# Exploring a minibinder interface, swap by swap

The target is a peptidoglycan/xylan/chitin deacetylase of the PgdA/CDA1 family, from unclassified Lachnospiraceae.

Target sequence: MKKLFLTFDDGPSAEYTMELLNLLDEAGIKATFFVVGEFAKAHPELVEEEIKRGHEVCLHANRHISSWLMTRKTYTEDMDAALKTLEGLGIRPHYYRPPWGMTRRFSRYEAGKRKMHLIKWDVMAEDWRAHTTPAEICRKILDRSFPGAVICLHDGRGRNNAPSRTIEALRTAIPTLLERGYTFETL

Starting binder sequence: QSLLEKFADFFDTDLGKEFNKSLDKLREEGELTEESAQKALNEIIAKSDPKTAELLKKFPIKKIFQ

The structures and the effect of every swap are inferred from computational predictions, not measured.

## 1. p.Leu4Ser and p.Arg27Asp

What happens when the starting binder takes p.Leu4Ser in helix 1 and p.Arg27Asp in helix 2? Predicted binding is far weaker, so the starting design remains the current lead.

Originally, Leu4 rests against target Trp68, and Arg27 hydrogen-bonds to the backbone of target Leu69. The mutant cannot be placed reliably on the target. Lost hydrophobic surface or the charge reversal could each be responsible.

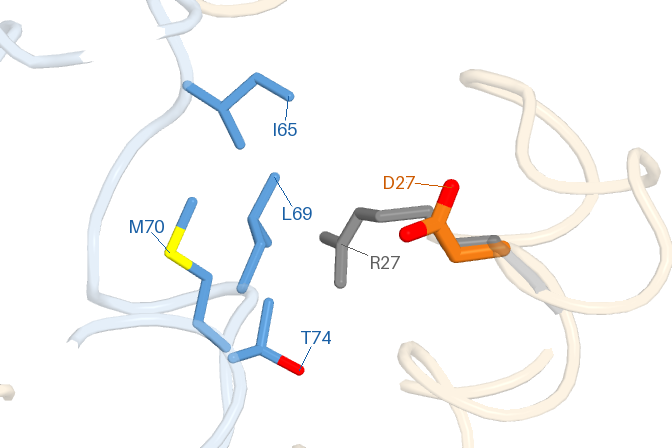
The p.Arg27Asp swap, overlaid on the earlier pose, with the old side chain gray, the new one orange and target Ile65, Leu69, Met70 and Thr74 blue. Each close-up shows one of several predicted models, with close polar atoms joined by dashes; a bond that most other predictions lack is treated as absent in the text.

## 2. p.Phe11Tyr and p.Phe59Val

How does the binder fare with p.Phe11Tyr in helix 1 and p.Phe59Val in a loop? The modelled interaction gets much weaker, and neither swap is kept.

Both phenylalanines lie against target Trp68, with Phe11 also meeting target Arg104 and Phe59 target Leu69. Adding a hydroxyl to one ring while removing the other may disturb this cluster, but the mutant has no trustworthy bound structure to inspect.

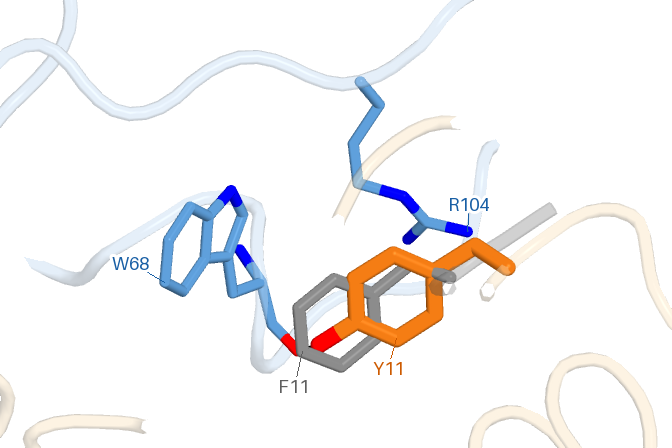
The p.Phe11Tyr swap beside target Trp68 and Arg104.

## 3. p.Asp24Ser

What does p.Asp24Ser do in helix 2? Predicted binding is about the same, and the current lead keeps Asp24.

Asp24 hydrogen-bonds to target Thr71 and Thr74, whereas the shorter serine only grazes target Leu69, Met70 and Thr71. New contacts elsewhere, including binder Leu32 against target Leu69, may offset the loss.

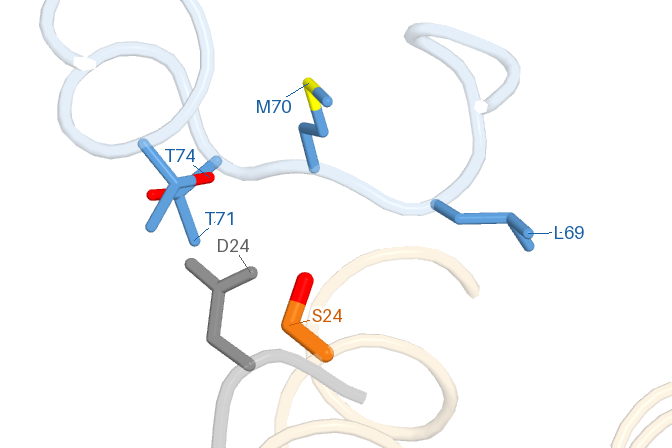
The p.Asp24Ser swap near target Leu69, Met70, Thr71 and Thr74.

## 4. p.Phe19Pro

What follows from p.Phe19Pro, also in helix 2? This mutant is predicted to bind far more weakly and is dropped.

Phe19 only brushes target Trp68, so there is little direct contact to lose, yet no reliable bound arrangement emerges. Proline lacks the backbone amide hydrogen that a helix uses, and probably distorts this one.

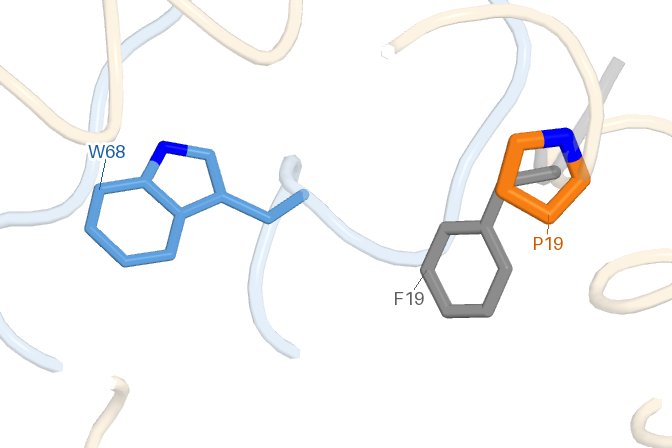
The p.Phe19Pro swap next to target Trp68.

## 5. p.Phe11Val

How does helix 1 respond to p.Phe11Val? Predicted binding is stronger, and the mutant becomes the current lead.

The smaller valine preserves phenylalanine's packing against target Trp68 and Arg104, and its backbone hydrogen bond to Arg104. Binder Ala8 now reaches Trp68, while Phe19 and Asn20 reach target Leu69. Less bulk may let these neighbors settle closer, outweighing losses such as the salt bridge from Asp9 to target Arg105.

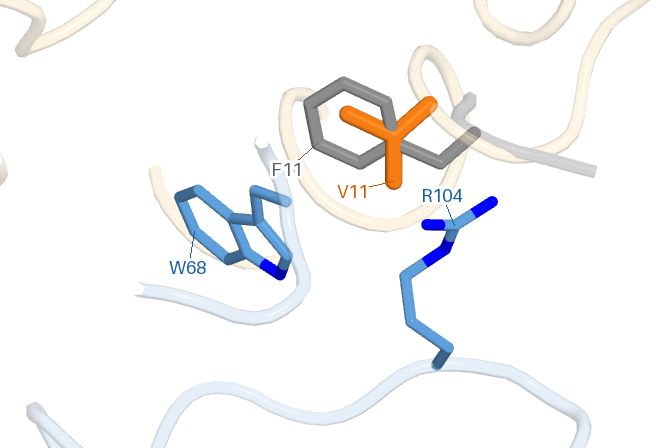
The p.Phe11Val swap with target Trp68 and Arg104.

## 6. p.Phe19Arg

What if p.Phe19Arg puts a positive charge in helix 2? The modelled interaction gets stronger, and Arg19 is carried forward.

Phenylalanine's contact with target Leu69 gives way to a hydrogen bond with the backbone of target Trp68. Binder Asp24 also recovers a bond to the backbone of target Thr71. Arginine's long reach and hydrogen-bond donors plausibly suit the exposed backbone of this target loop.

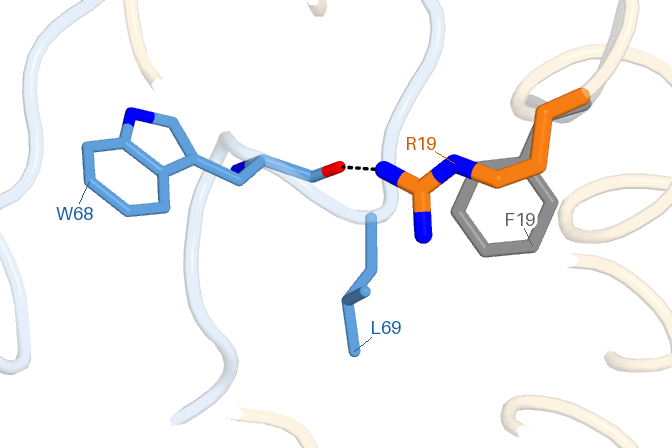
The p.Phe19Arg swap beside target Trp68 and Leu69.

## 7. p.Leu4Asp

What comes of p.Leu4Asp, near the start of helix 1? The mutant is predicted to bind more tightly and takes over as the current lead.

Aspartate touches target Trp68 as leucine does, and binder Asp12 loses a hydrogen bond to the backbone of target Arg105, so the contacts do not explain the gain. One possibility is that a negative charge stabilizes the helix's amino end.

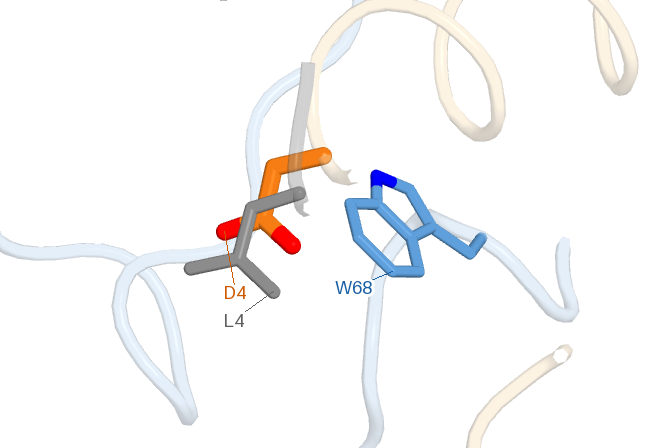
The p.Leu4Asp swap against target Trp68.

## 8. p.Arg27Lys

How much does p.Arg27Lys, which preserves the charge in helix 2, matter? Predicted binding is far weaker, so Arg27 stays.

Both residues hydrogen-bond to the backbone of target Leu69. Arginine also lies against target Arg63 and Ile65, despite sharing Arg63's charge, and lysine loses that packing. Covering this patch seems to count for more than being positive.

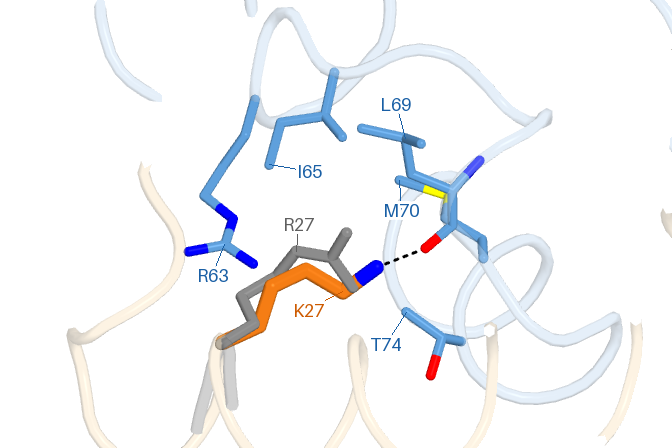
The p.Arg27Lys swap among target Arg63, Ile65, Leu69, Met70 and Thr74.

## 9. p.Asn20Trp

What is the effect of p.Asn20Trp in helix 2? The modelled interaction gets much weaker, and the swap is discarded.

Asn20 fits against target Leu69, Met70 and Thr71 and hydrogen-bonds to the target backbone at Trp68 and Met70. The mutant finds no convincing placement. A bulky indole probably cannot fit here or reproduce the small amide's bonds.

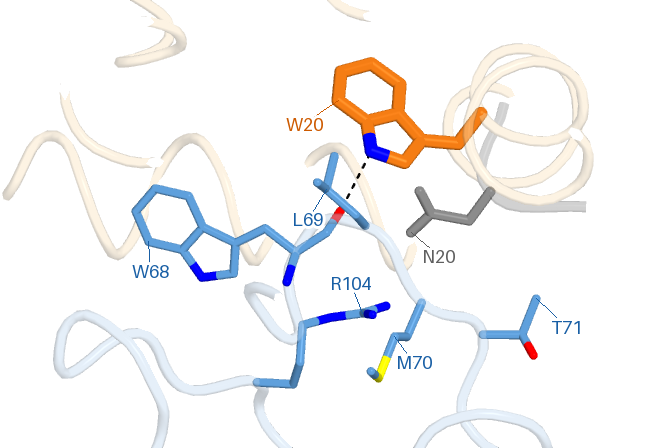
The p.Asn20Trp swap with target Trp68, Leu69, Met70, Thr71 and Arg104.

## 10. p.Val11Phe and p.Asp24Ser

What happens when p.Val11Phe in helix 1 accompanies p.Asp24Ser in helix 2? The mutant is predicted to bind far more weakly, leaving the current lead in place.

Phe11 retains valine's contacts with target Trp68 and Arg104. Ser24 keeps a hydrogen bond to target Thr74 but loses aspartate's hold on target Thr71. Extra bulk in one helix and a looser grip in the other may compound, though their shares cannot be separated.

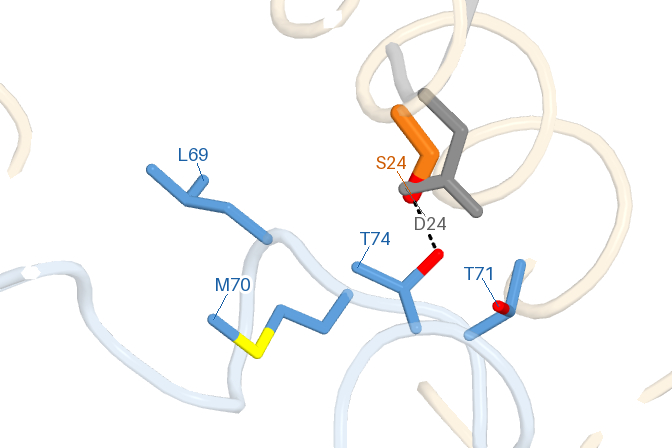
The p.Asp24Ser swap facing target Leu69, Met70, Thr71 and Thr74.

## 11. p.Phe59Tyr

How does the binder's loop take p.Phe59Tyr? Predicted binding is much weaker, and Phe59 is retained.

Either ring meets target Trp68. With tyrosine, however, binder Pro60 loses contact with Trp68, and Asp24 loses its bond to the backbone of target Thr71. The added hydroxyl may be awkward in this nonpolar cluster and shift the fit.

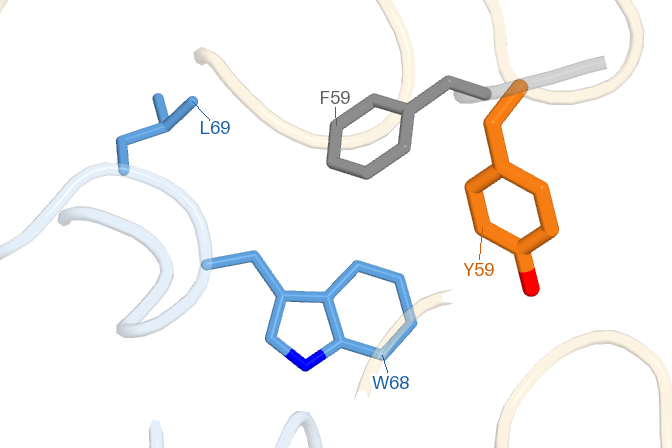
The p.Phe59Tyr swap near target Trp68 and Leu69.

## 12. p.Ala8Gln and p.Val11Phe

What do p.Ala8Gln and p.Val11Phe do together in helix 1? The modelled interaction gets stronger, and both enter the current lead.

Ala8 scarcely reaches the target, whereas Gln8 hydrogen-bonds to the backbone of target Thr103 and Arg105 and lies along Arg104 and Arg105. Phe11 still covers target Trp68 and Arg104, but without valine's backbone hydrogen bond. Glutamine's reach toward this second target loop is a plausible explanation, although no mutant tests it alone.

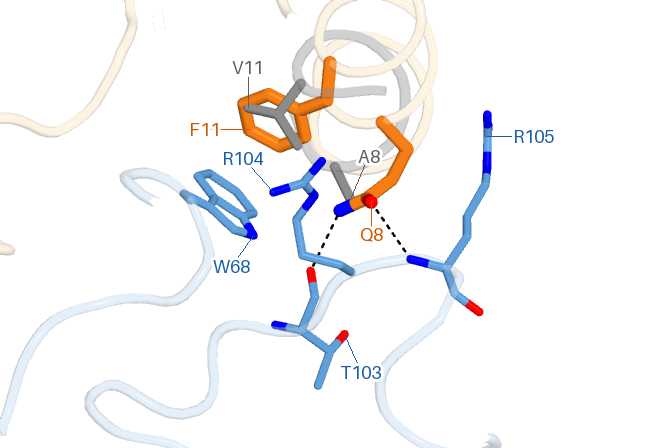
The p.Ala8Gln and p.Val11Phe swaps with target Trp68, Thr103, Arg104 and Arg105.

## 13. p.Asp24Ser

How does p.Asp24Ser behave in this background? Predicted binding is essentially unchanged, and the swap is not adopted.

Serine keeps the hydrogen bond to target Thr74 and gives up those to Thr71, while binder Asn20 gains contact with target Leu69. Aspartate's extra contacts appear dispensable here.

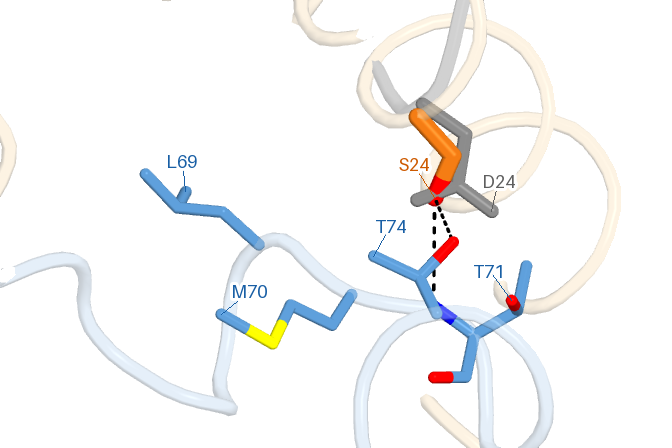
The p.Asp24Ser swap beside target Leu69, Met70, Thr71 and Thr74.

## 14. p.Asn20Leu

What if p.Asn20Leu gives helix 2 a nonpolar side chain of similar size? The mutant is predicted to bind more weakly, so Asn20 remains.

Leucine touches target Leu69 as well as Met70 and Thr71, but cannot make asparagine's hydrogen bond to the Met70 backbone. Binder Arg19 also loses its bond to target Trp68. Together with the tryptophan mutant, this suggests that position 20 needs a compact polar group.

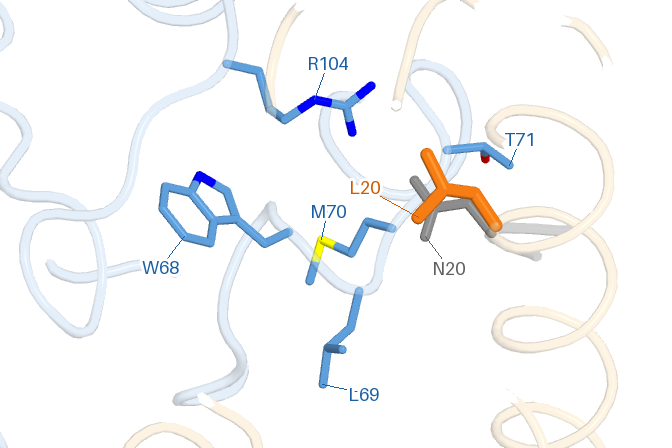
The p.Asn20Leu swap among target Trp68, Leu69, Met70, Thr71 and Arg104.

## 15. p.Asp24Ser and p.Arg27Ile

What results from pairing p.Asp24Ser with p.Arg27Ile in helix 2? Predicted binding is stronger, and this mutant becomes the current lead.

Replacing Arg27 sacrifices a salt bridge to target Asp78 but removes a positive charge beside target Arg63. Ile27 nestles against target Ile65, Leu69 and Met70, and its backbone hydrogen-bonds to Arg63. Ser24 bonds to target Thr74 and the Thr71 backbone, while binder Glu28 gains a bond to Thr74. Since serine alone changes little in the same background, isoleucine probably drives the gain, perhaps with serine's help.

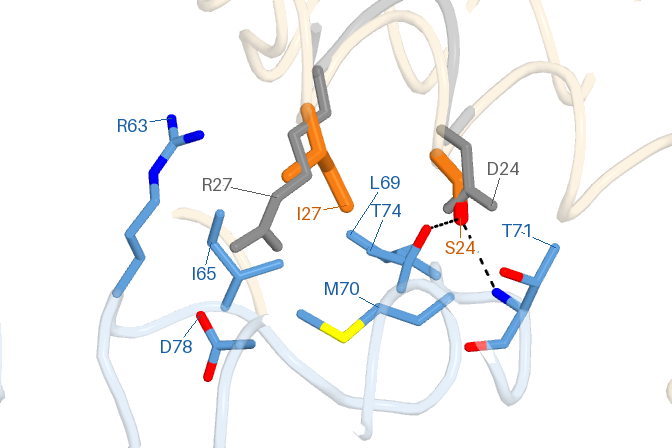
The p.Arg27Ile and p.Asp24Ser swaps with target Arg63, Ile65, Leu69, Met70, Thr71, Thr74 and Asp78.

## 16. p.Arg19Phe and p.Phe59Met

Where do p.Arg19Phe in helix 2 and p.Phe59Met in the loop leave the binder? The modelled interaction holds roughly steady, and neither swap is kept.

Phe19 trades arginine's hydrogen bond to target Trp68 for contact with target Leu69. Met59 makes no lasting contact where Phe59 meets both residues. Binder Asn20 switches its bonding from target Met70 to the Trp68 backbone and Arg104, so gains and losses may cancel.

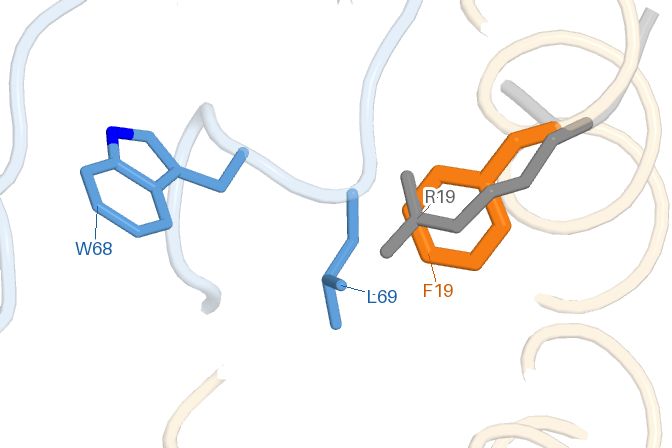
The p.Arg19Phe swap next to target Trp68 and Leu69.

## What the predictions favor

The best design is mutant 15, predicted to bind far more tightly than the start. It carries p.Leu4Asp, p.Ala8Gln, p.Phe19Arg, p.Asp24Ser and p.Arg27Ile.

Final binder sequence: QSLDEKFQDFFDTDLGKERNKSLSKLIEEGELTEESAQKALNEIIAKSDPKTAELLKKFPIKKIFQ

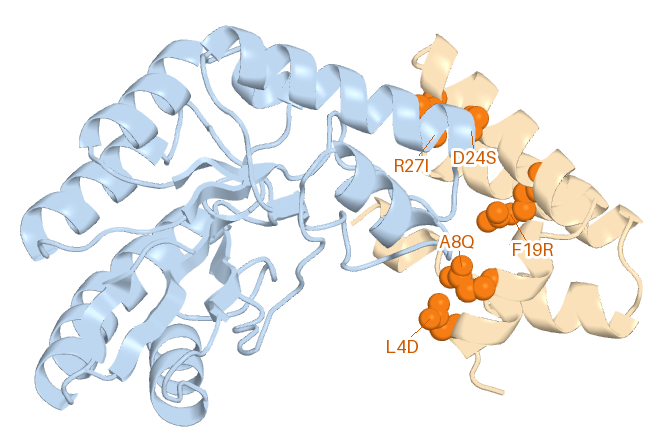
The final complex, with the target pale blue, the binder pale orange and side chains that differ from the start as orange spheres.

The predictions favor nonpolar cover for target Trp68 and Leu69, supplied by binder Phe7, Phe11, Leu23, Phe59, Pro60, Ile64 and Phe65. Position 11 takes valine or phenylalanine, depending on the background. Isoleucine at 27, alongside Ser24, extends the cover to target Ile65 and Met70 without a like charge beside Arg63.

Around this core, they favor polar side chains that reach the target's loop backbones: Gln8 to Thr103 and Arg105, Arg19 to Trp68, Asn20 to Met70, and serine or aspartate at 24 to Thr71. Binder Asp9 and Asp12 pair with target Arg105, and aspartate is preferred over leucine at position 4.

In the binder, the predictions argue against proline at 19, tryptophan or leucine at 20, lysine at 27 and tyrosine at 59.